# Recognition of a bacterial RNA-binding protein by a minibinder

A surface that mixes small nonpolar side chains with charged ones poses two problems: a partner must shield the first from water without burying the second unpaired. The target here, an RNA-binding protein from Hyphomicrobiales (possibly one domain of it), offers such a site, with valines and alanine on its strands and arginines and glutamates nearby.

Target sequence: MGNERQRIDKWLWHARIVRTRSDAARLVEAGHTRVNGQRVTAPGHALRLGDVVTVALDRSVRVIEVAGFCERRGSPRDAVVTYRSLEPGA

Starting minibinder, 91 residues: EKEKIREMEKVAEKLLKELLEKFKGLNEDEINKEAEKIAKELGVELKKPGVTKEYVVVFLLVRGFIFVFVFKKENGKYKGTASVFPWPPNQ

A model of the two together, with the target as the first chain:
Amino acid sequence: MGNERQRIDKWLWHARIVRTRSDAARLVEAGHTRVNGQRVTAPGHALRLGDVVTVALDRSVRVIEVAGFCERRGSPRDAVVTYRSLEPGA
Amino acid sequence: EKEKIREMEKVAEKLLKELLEKFKGLNEDEINKEAEKIAKELGVELKKPGVTKEYVVVFLLVRGFIFVFVFKKENGKYKGTASVFPWPPNQ
Repeated sequence: MGNERQRIDKWLWHARIVRTRSDAARLVEAGHTRVNGQRVTAPGHALRLGDVVTVALDRSVRVIEVAGFCERRGSPRDAVVTYRSLEPGA
Repeated sequence: EKEKIREMEKVAEKLLKELLEKFKGLNEDEINKEAEKIAKELGVELKKPGVTKEYVVVFLLVRGFIFVFVFKKENGKYKGTASVFPWPPNQ
């Protein structure tokens, strides 16, 4: 059940945490993401279900648990089921 | 500049250990009160904690950095991680 994986840059884009895939890659490369507490700078880092991703965005910090992966970037409704927000007052 | 981030990461790791010990055996309401107490003692701003049955997330704003602590409850104990970012980001 836990064998499916997806690159962190693609996942951030599919989950609609970041607007474009190139912005997602830049965000990761700039050191603004952590997976399970460890800094990740490789945009191709493979996420697993249950990983906790911390993302420092322009005006907020997101703490989100990976709950799913999509084959393509879908609707906002498809995006919200790929994660659970753990931070307060989302 | 990079040395400041590394110093703050060490501070965050020390604080992580203290938080893990202080949260031992506490329920959700007690964790919220304890986090507020610790932030006051340290003289730092606490962003509202997020507490669920499984996770506790604490944000502390410390001298141009944000400390992000994520605690996961497993078998009556918490395991935790600390992350540090410049704040605001992309300055």

All structures and outcomes here are computed predictions about the interface, not measurements. Each step makes one or more swaps in the parent, meaning the best binder design so far.

1. With K48H, Y55F and V57E, the design is far less likely to bind, by the model. No reliable complex emerges. In the parent, Y55 hydrogen-bonds to target E65, and V57 rests against target V63 and L86. Removing the hydroxyl and placing a carboxylate beside nonpolar groups are both plausible costs.

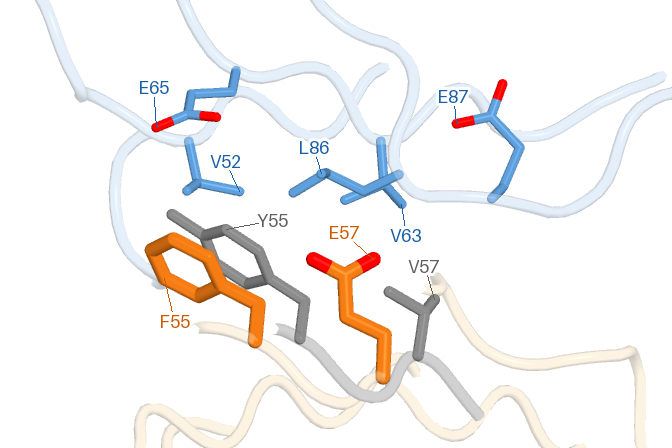
V57E and Y55F near target V52, V63, E65 and L86, with old side chains gray, new ones orange and target residues blue. Throughout, dashed lines are the polar contacts of just the one model drawn; some don't hold up in repeat predictions, and the text doesn't count them.

2. F59W and P89A make binding less likely, by the model. The parent's F59 meets target V61, V63, E87 and P88, whereas tryptophan keeps only V61 and E87, suggesting that the larger ring fits poorly. Binder residue 89 also shifts from target D58 to A56.

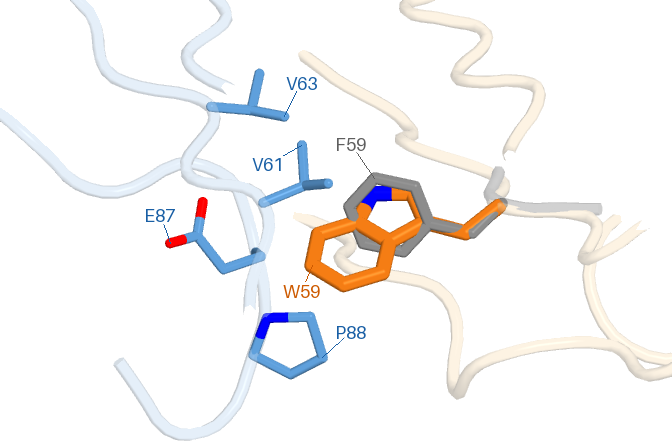
F59W beside target V61, V63, E87 and P88.

3. The model finds F59L, W87Y and N90S together less likely to bind. Leucine reaches only target P88. Tyrosine hydrogen-bonds to the backbone of target R59 but gives up S60 and V61, and serine loses the hydrogen bond to target H32. The new bond apparently cannot repay these losses.

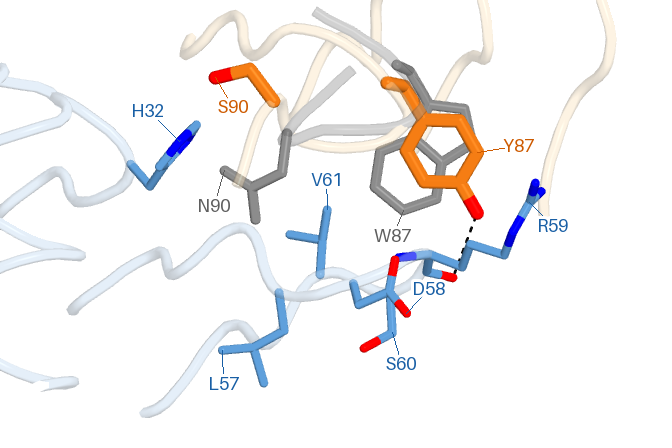
W87Y and N90S with target H32, R59, S60 and V61.

4. F59D, F85S and N90Y leave the design far less likely to bind, by the model. Its placement on the target is uncertain. The parent's F85 covers target H32, R34, T54 and A56, so replacing both this ring and F59 with small polar groups probably removes much of the nonpolar interface.

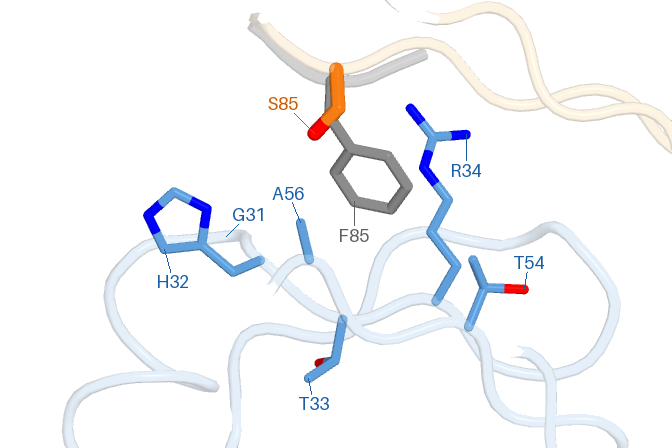
F85S, laid onto the parent's pose, with target H32, R34, T54 and A56.

5. After K48R, V68K and W87V, modelled binding is far less likely. No dependable arrangement is found. Lysine would put a charge where V68 meets target T54, and valine is probably too short to follow target R59, S60 and V61 as tryptophan does.

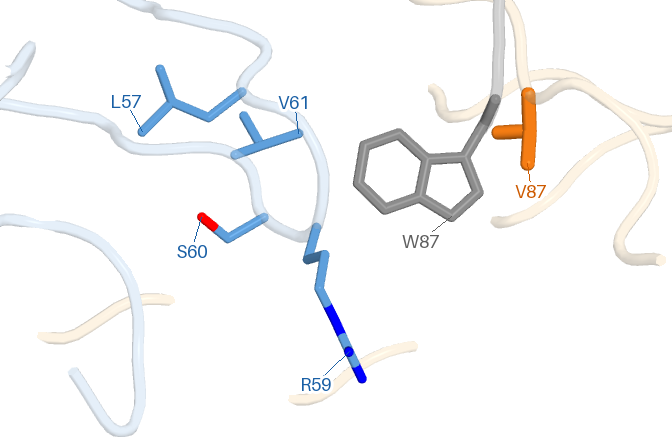
W87V, laid onto the parent's pose, near target R59, S60 and V61.

6. Y55R alone is less likely to bind, by the model. Arginine turns the hydrogen bond with target E65 into a salt bridge and still touches L86, but loses target V52. Binder W87 also parts from target R59. An ion pair competing with water may be worth less here than a ring offering both nonpolar surface and a hydroxyl.

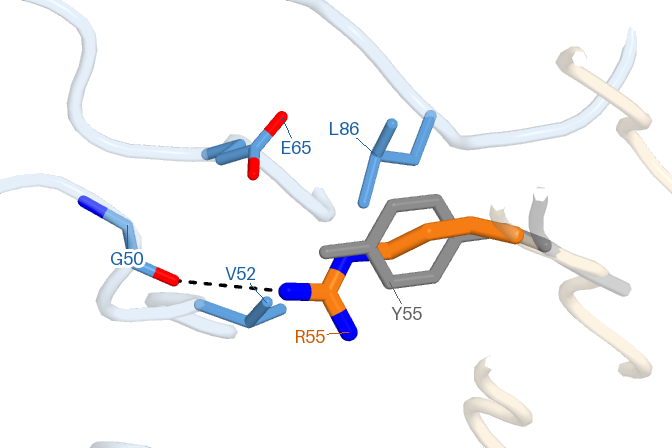
Y55R with target V52, E65 and L86.

7. P49I makes the design more likely to bind, by the model, and is carried forward. Either residue only grazes target P88, but neighbouring binder K48 now lies against P88 and hydrogen-bonds to its backbone. Binder V57, F59 and I66 lose some contact. The benefit seems indirect: replacing proline frees the backbone and may let the strand settle differently.

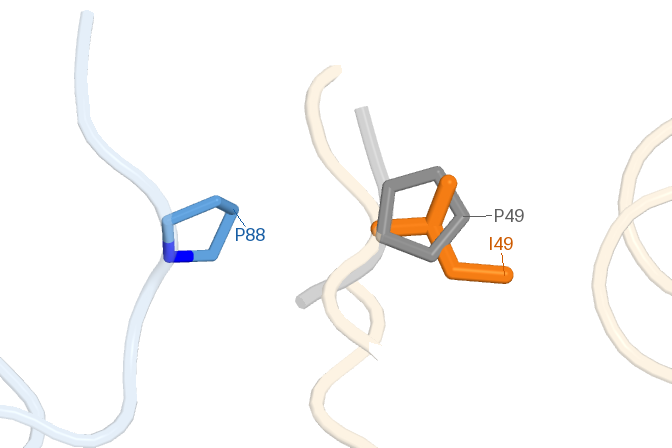
P49I near target P88.

8. With E54V and T81I, the design is about as likely to bind as the parent, by the model, and neither swap is kept. Isoleucine adds target V52 to threonine's contacts with N36 and G37, while valine forfeits a salt bridge to target R84. Gain and loss may cancel.

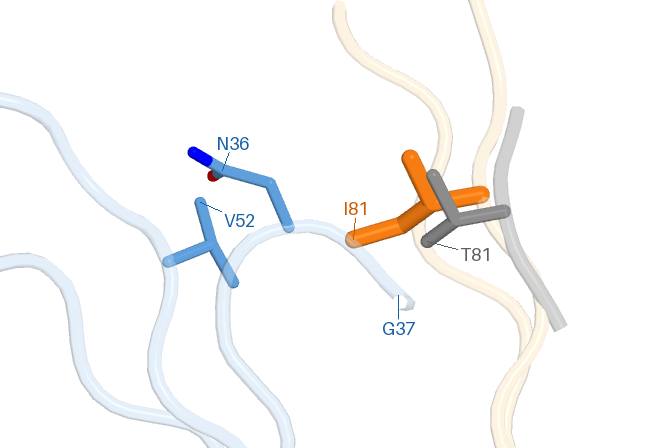
T81I beside target N36, G37 and V52.

9. V57Y and N90H make binding far less likely, by the model. Histidine loses the hydrogen bond that N90 makes to target D58 in this parent. Tyrosine extends to target P88, while binder K48 no longer rests against it, so the ring may displace a useful neighbour.

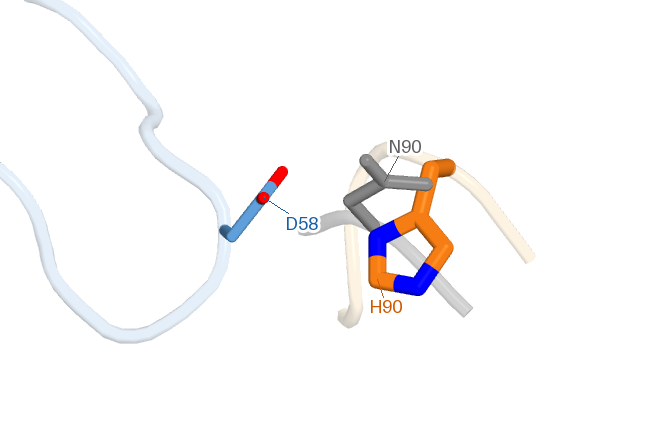
N90H near target D58.

10. The model rates the variant with V68Y and T81L far less likely to bind. It yields no trustworthy complex. The parent's V68 sits against target T54, where tyrosine may be too bulky, although leucine beside target N36 and G37 could also contribute.

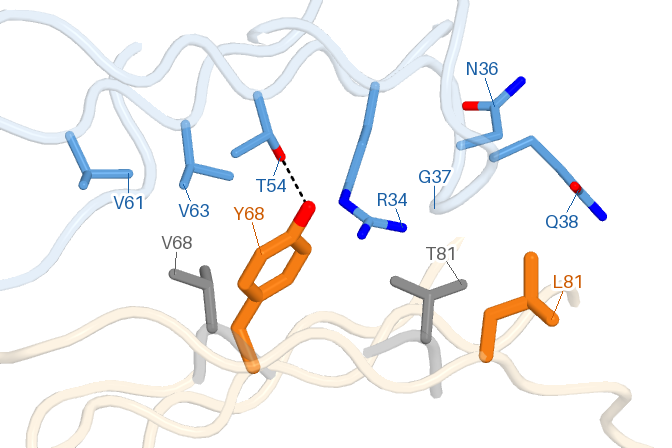
T81L and V68Y with target R34, N36, G37 and T54.

11. K2E, E18L and T81H give a design more likely to bind, by the model, and it becomes the parent. E2, on the binder's helix, gains a salt bridge to target R39. H81 retains target N36 and G37, reaches V52 and hydrogen-bonds to the G37 backbone. L18, like the glutamate before it, has no lasting target contact. The new polar pairings are plausible causes, but their effects are not separated.

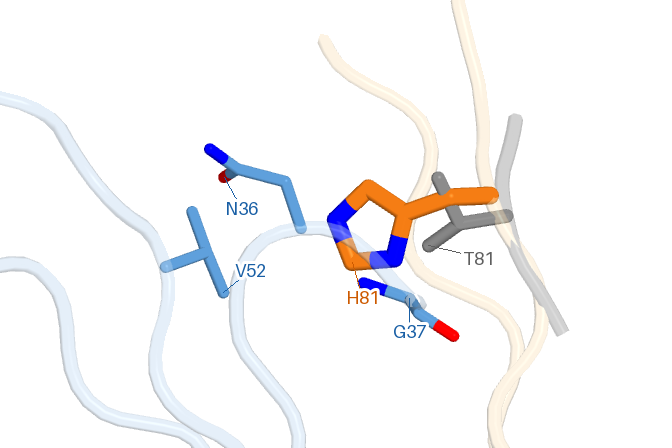
T81H beside target N36, G37 and V52.

12. Binding becomes far less likely, by the model, with V58F, F59Q and H81D. Glutamine hydrogen-bonds to target E87 but loses V63. Aspartate merely touches target G37, perhaps because it lacks histidine's reach and hydrogen-bond donor. Binder residue 58 stays off the interface.

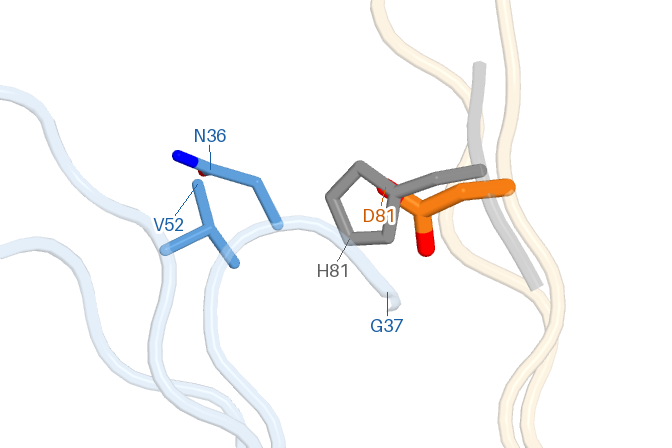
H81D beside target N36, G37 and V52.

13. G50I, E54Q and W87Q lower the modelled likelihood of binding. Isoleucine gains contact with target E87, but the salt bridge to target R84 becomes a hydrogen bond, and Q87 abandons target V61. Binder K48 also stops leaning on target P88. The losses seem to outweigh the added contact.

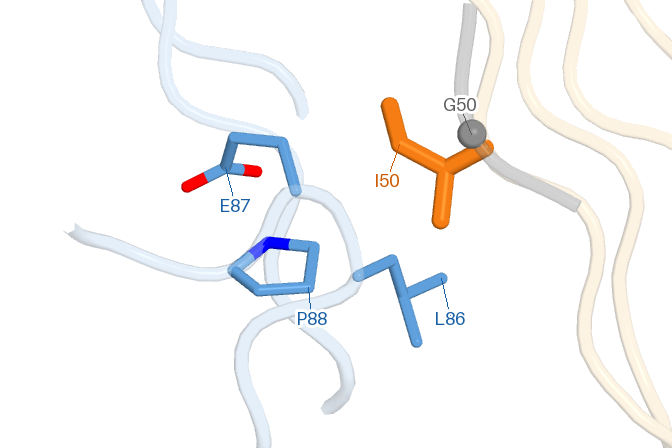
G50I near target L86, E87 and P88.

14. F85M by itself is less likely to bind, by the model. Methionine preserves contact with target R34, T54 and A56 but misses H32. Nonpolar character alone therefore seems insufficient: a flat, rigid ring probably spans this patch better than a flexible chain.

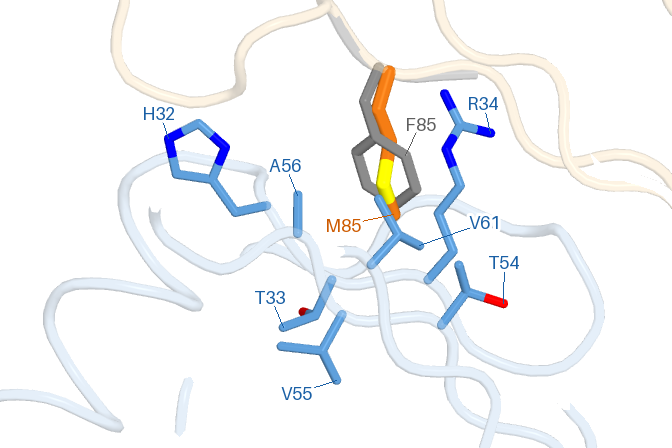
F85M with target H32, R34, T54 and A56.

15. V62I leaves the modelled likelihood of binding essentially unchanged and is not kept. Neither side chain steadily engages the target, so the extra carbon presumably has nothing to add.

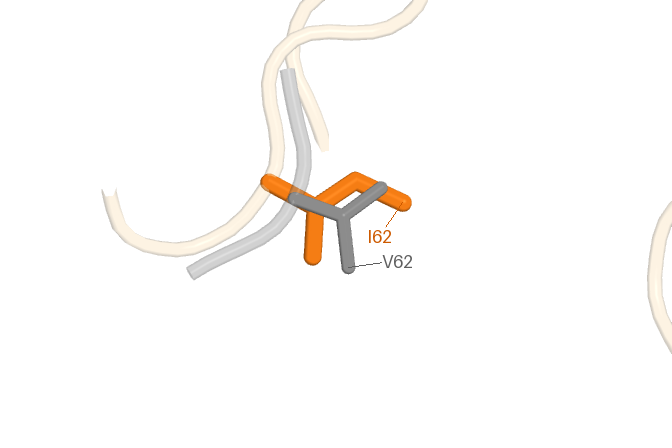
V62I, with no target residue close enough to draw.

16. The reversions E2K, I49P and H81T make binding less likely, by the model. The salt bridge from binder residue 2 to target R39 disappears, as do the hydrogen bond to target G37 and the close fit of binder K48 against target P88. This supports the earlier swaps as a group without ranking them.

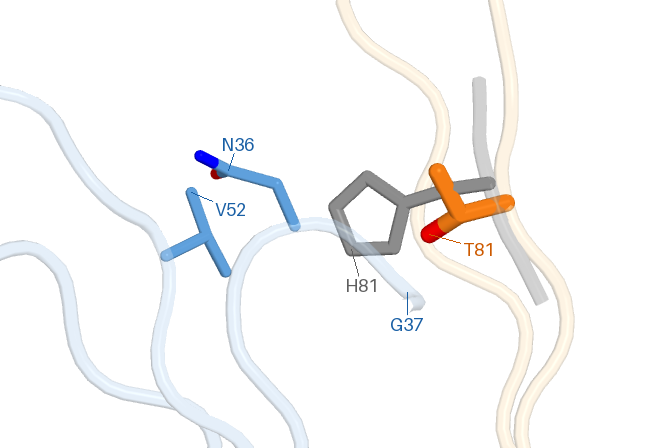
H81T beside target N36, G37 and V52.

17. With S83P and W87Y, the design is far less likely to bind, by the model. Proline touches target R34 and T54 just as serine does, but lacks a backbone NH and may distort the strand. Consistent with that, binder V68 loses target T54, and binder V70 and H81 lose target V52. Y87 makes no stable target contact.

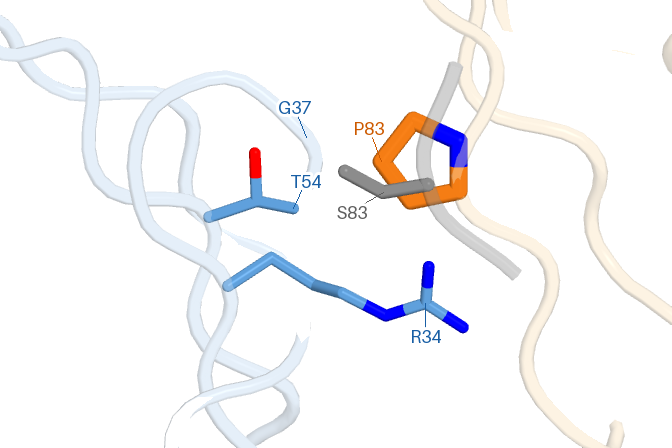
S83P with target R34, G37 and T54.

18. K79V is about as likely to bind as the parent, by the model, and is set aside. Neither residue holds a target contact. A salt bridge appears between binder E9 and target R39, without evident benefit.

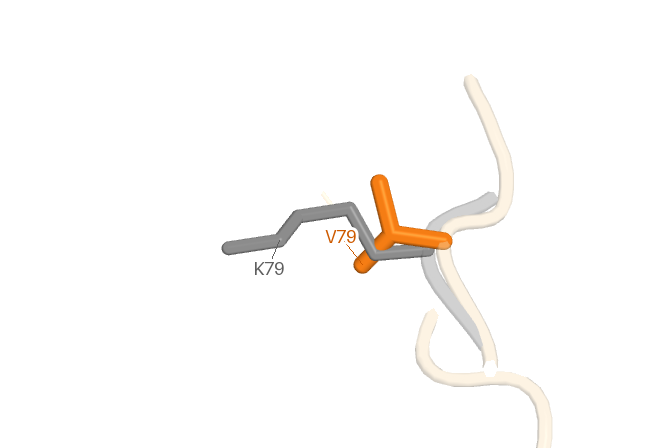
K79V, with no target residue close enough to draw.

19. E1S and P89I make the design more likely to bind, by the model, and both are kept. Binder residue 1 remains off the interface. Where proline meets target A56 and L57, isoleucine meets H32 and A56, possibly extending the cover provided by binder F85. Binder W87 regains target R59, though N90 loses its hydrogen bond to target H32.

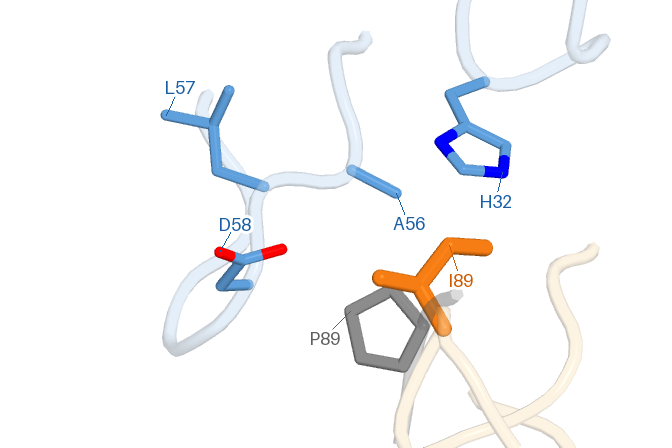
P89I with target H32, A56, L57 and D58.

The best design is that of step 19, which carries E1S, K2E, E18L, P49I, T81H and P89I. By the model, it is far more likely to bind than the starting design, and its interface is predicted with confidence.

Final sequence: SEEKIREMEKVAEKLLKLLLEKFKGLNEDEINKEAEKIAKELGVELKKIGVTKEYVVVFLLVRGFIFVFVFKKENGKYKGHASVFPWPINQ

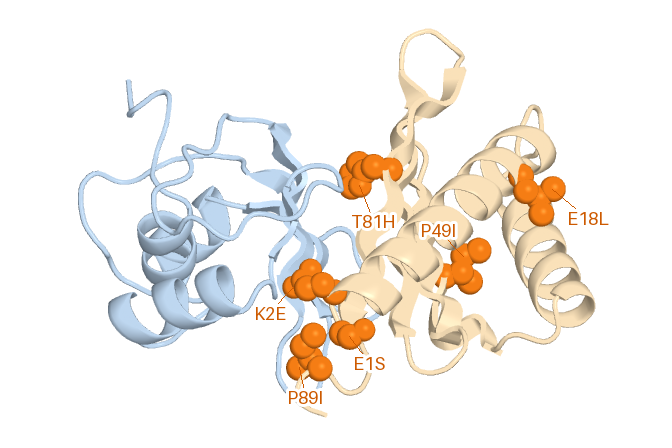
The final complex, with the target pale blue, the binder pale orange and side chains that differ from the start as orange spheres.

Against this target, the predictions favor a binder whose strands and adjoining loop present aromatic rings of the right size. F85 covers target H32, R34, T54 and A56, and Y55 joins a hydrogen bond to target E65 with contact at L86; single swaps support both. F59 over target V61 and V63, and W87 along target R59 to V61, are supported only by combined swaps. Compact valines at binder positions 57, 68 and 70 complete this face.

Around it, the favored design pairs binder E2, E9 and E54 with target R39, R34 and R84. It also offers hydrogen bonds from H81 to the target G37 backbone and from N90 to target D58, with isoleucine at binder positions 49 and 89. The predictions disfavor proline at binder position 49. With less certainty about each individual swap, they also disfavor proline at 83, charge or bulk at 57 and 68, aspartate at 81, and small or polar replacements for the aromatic rings.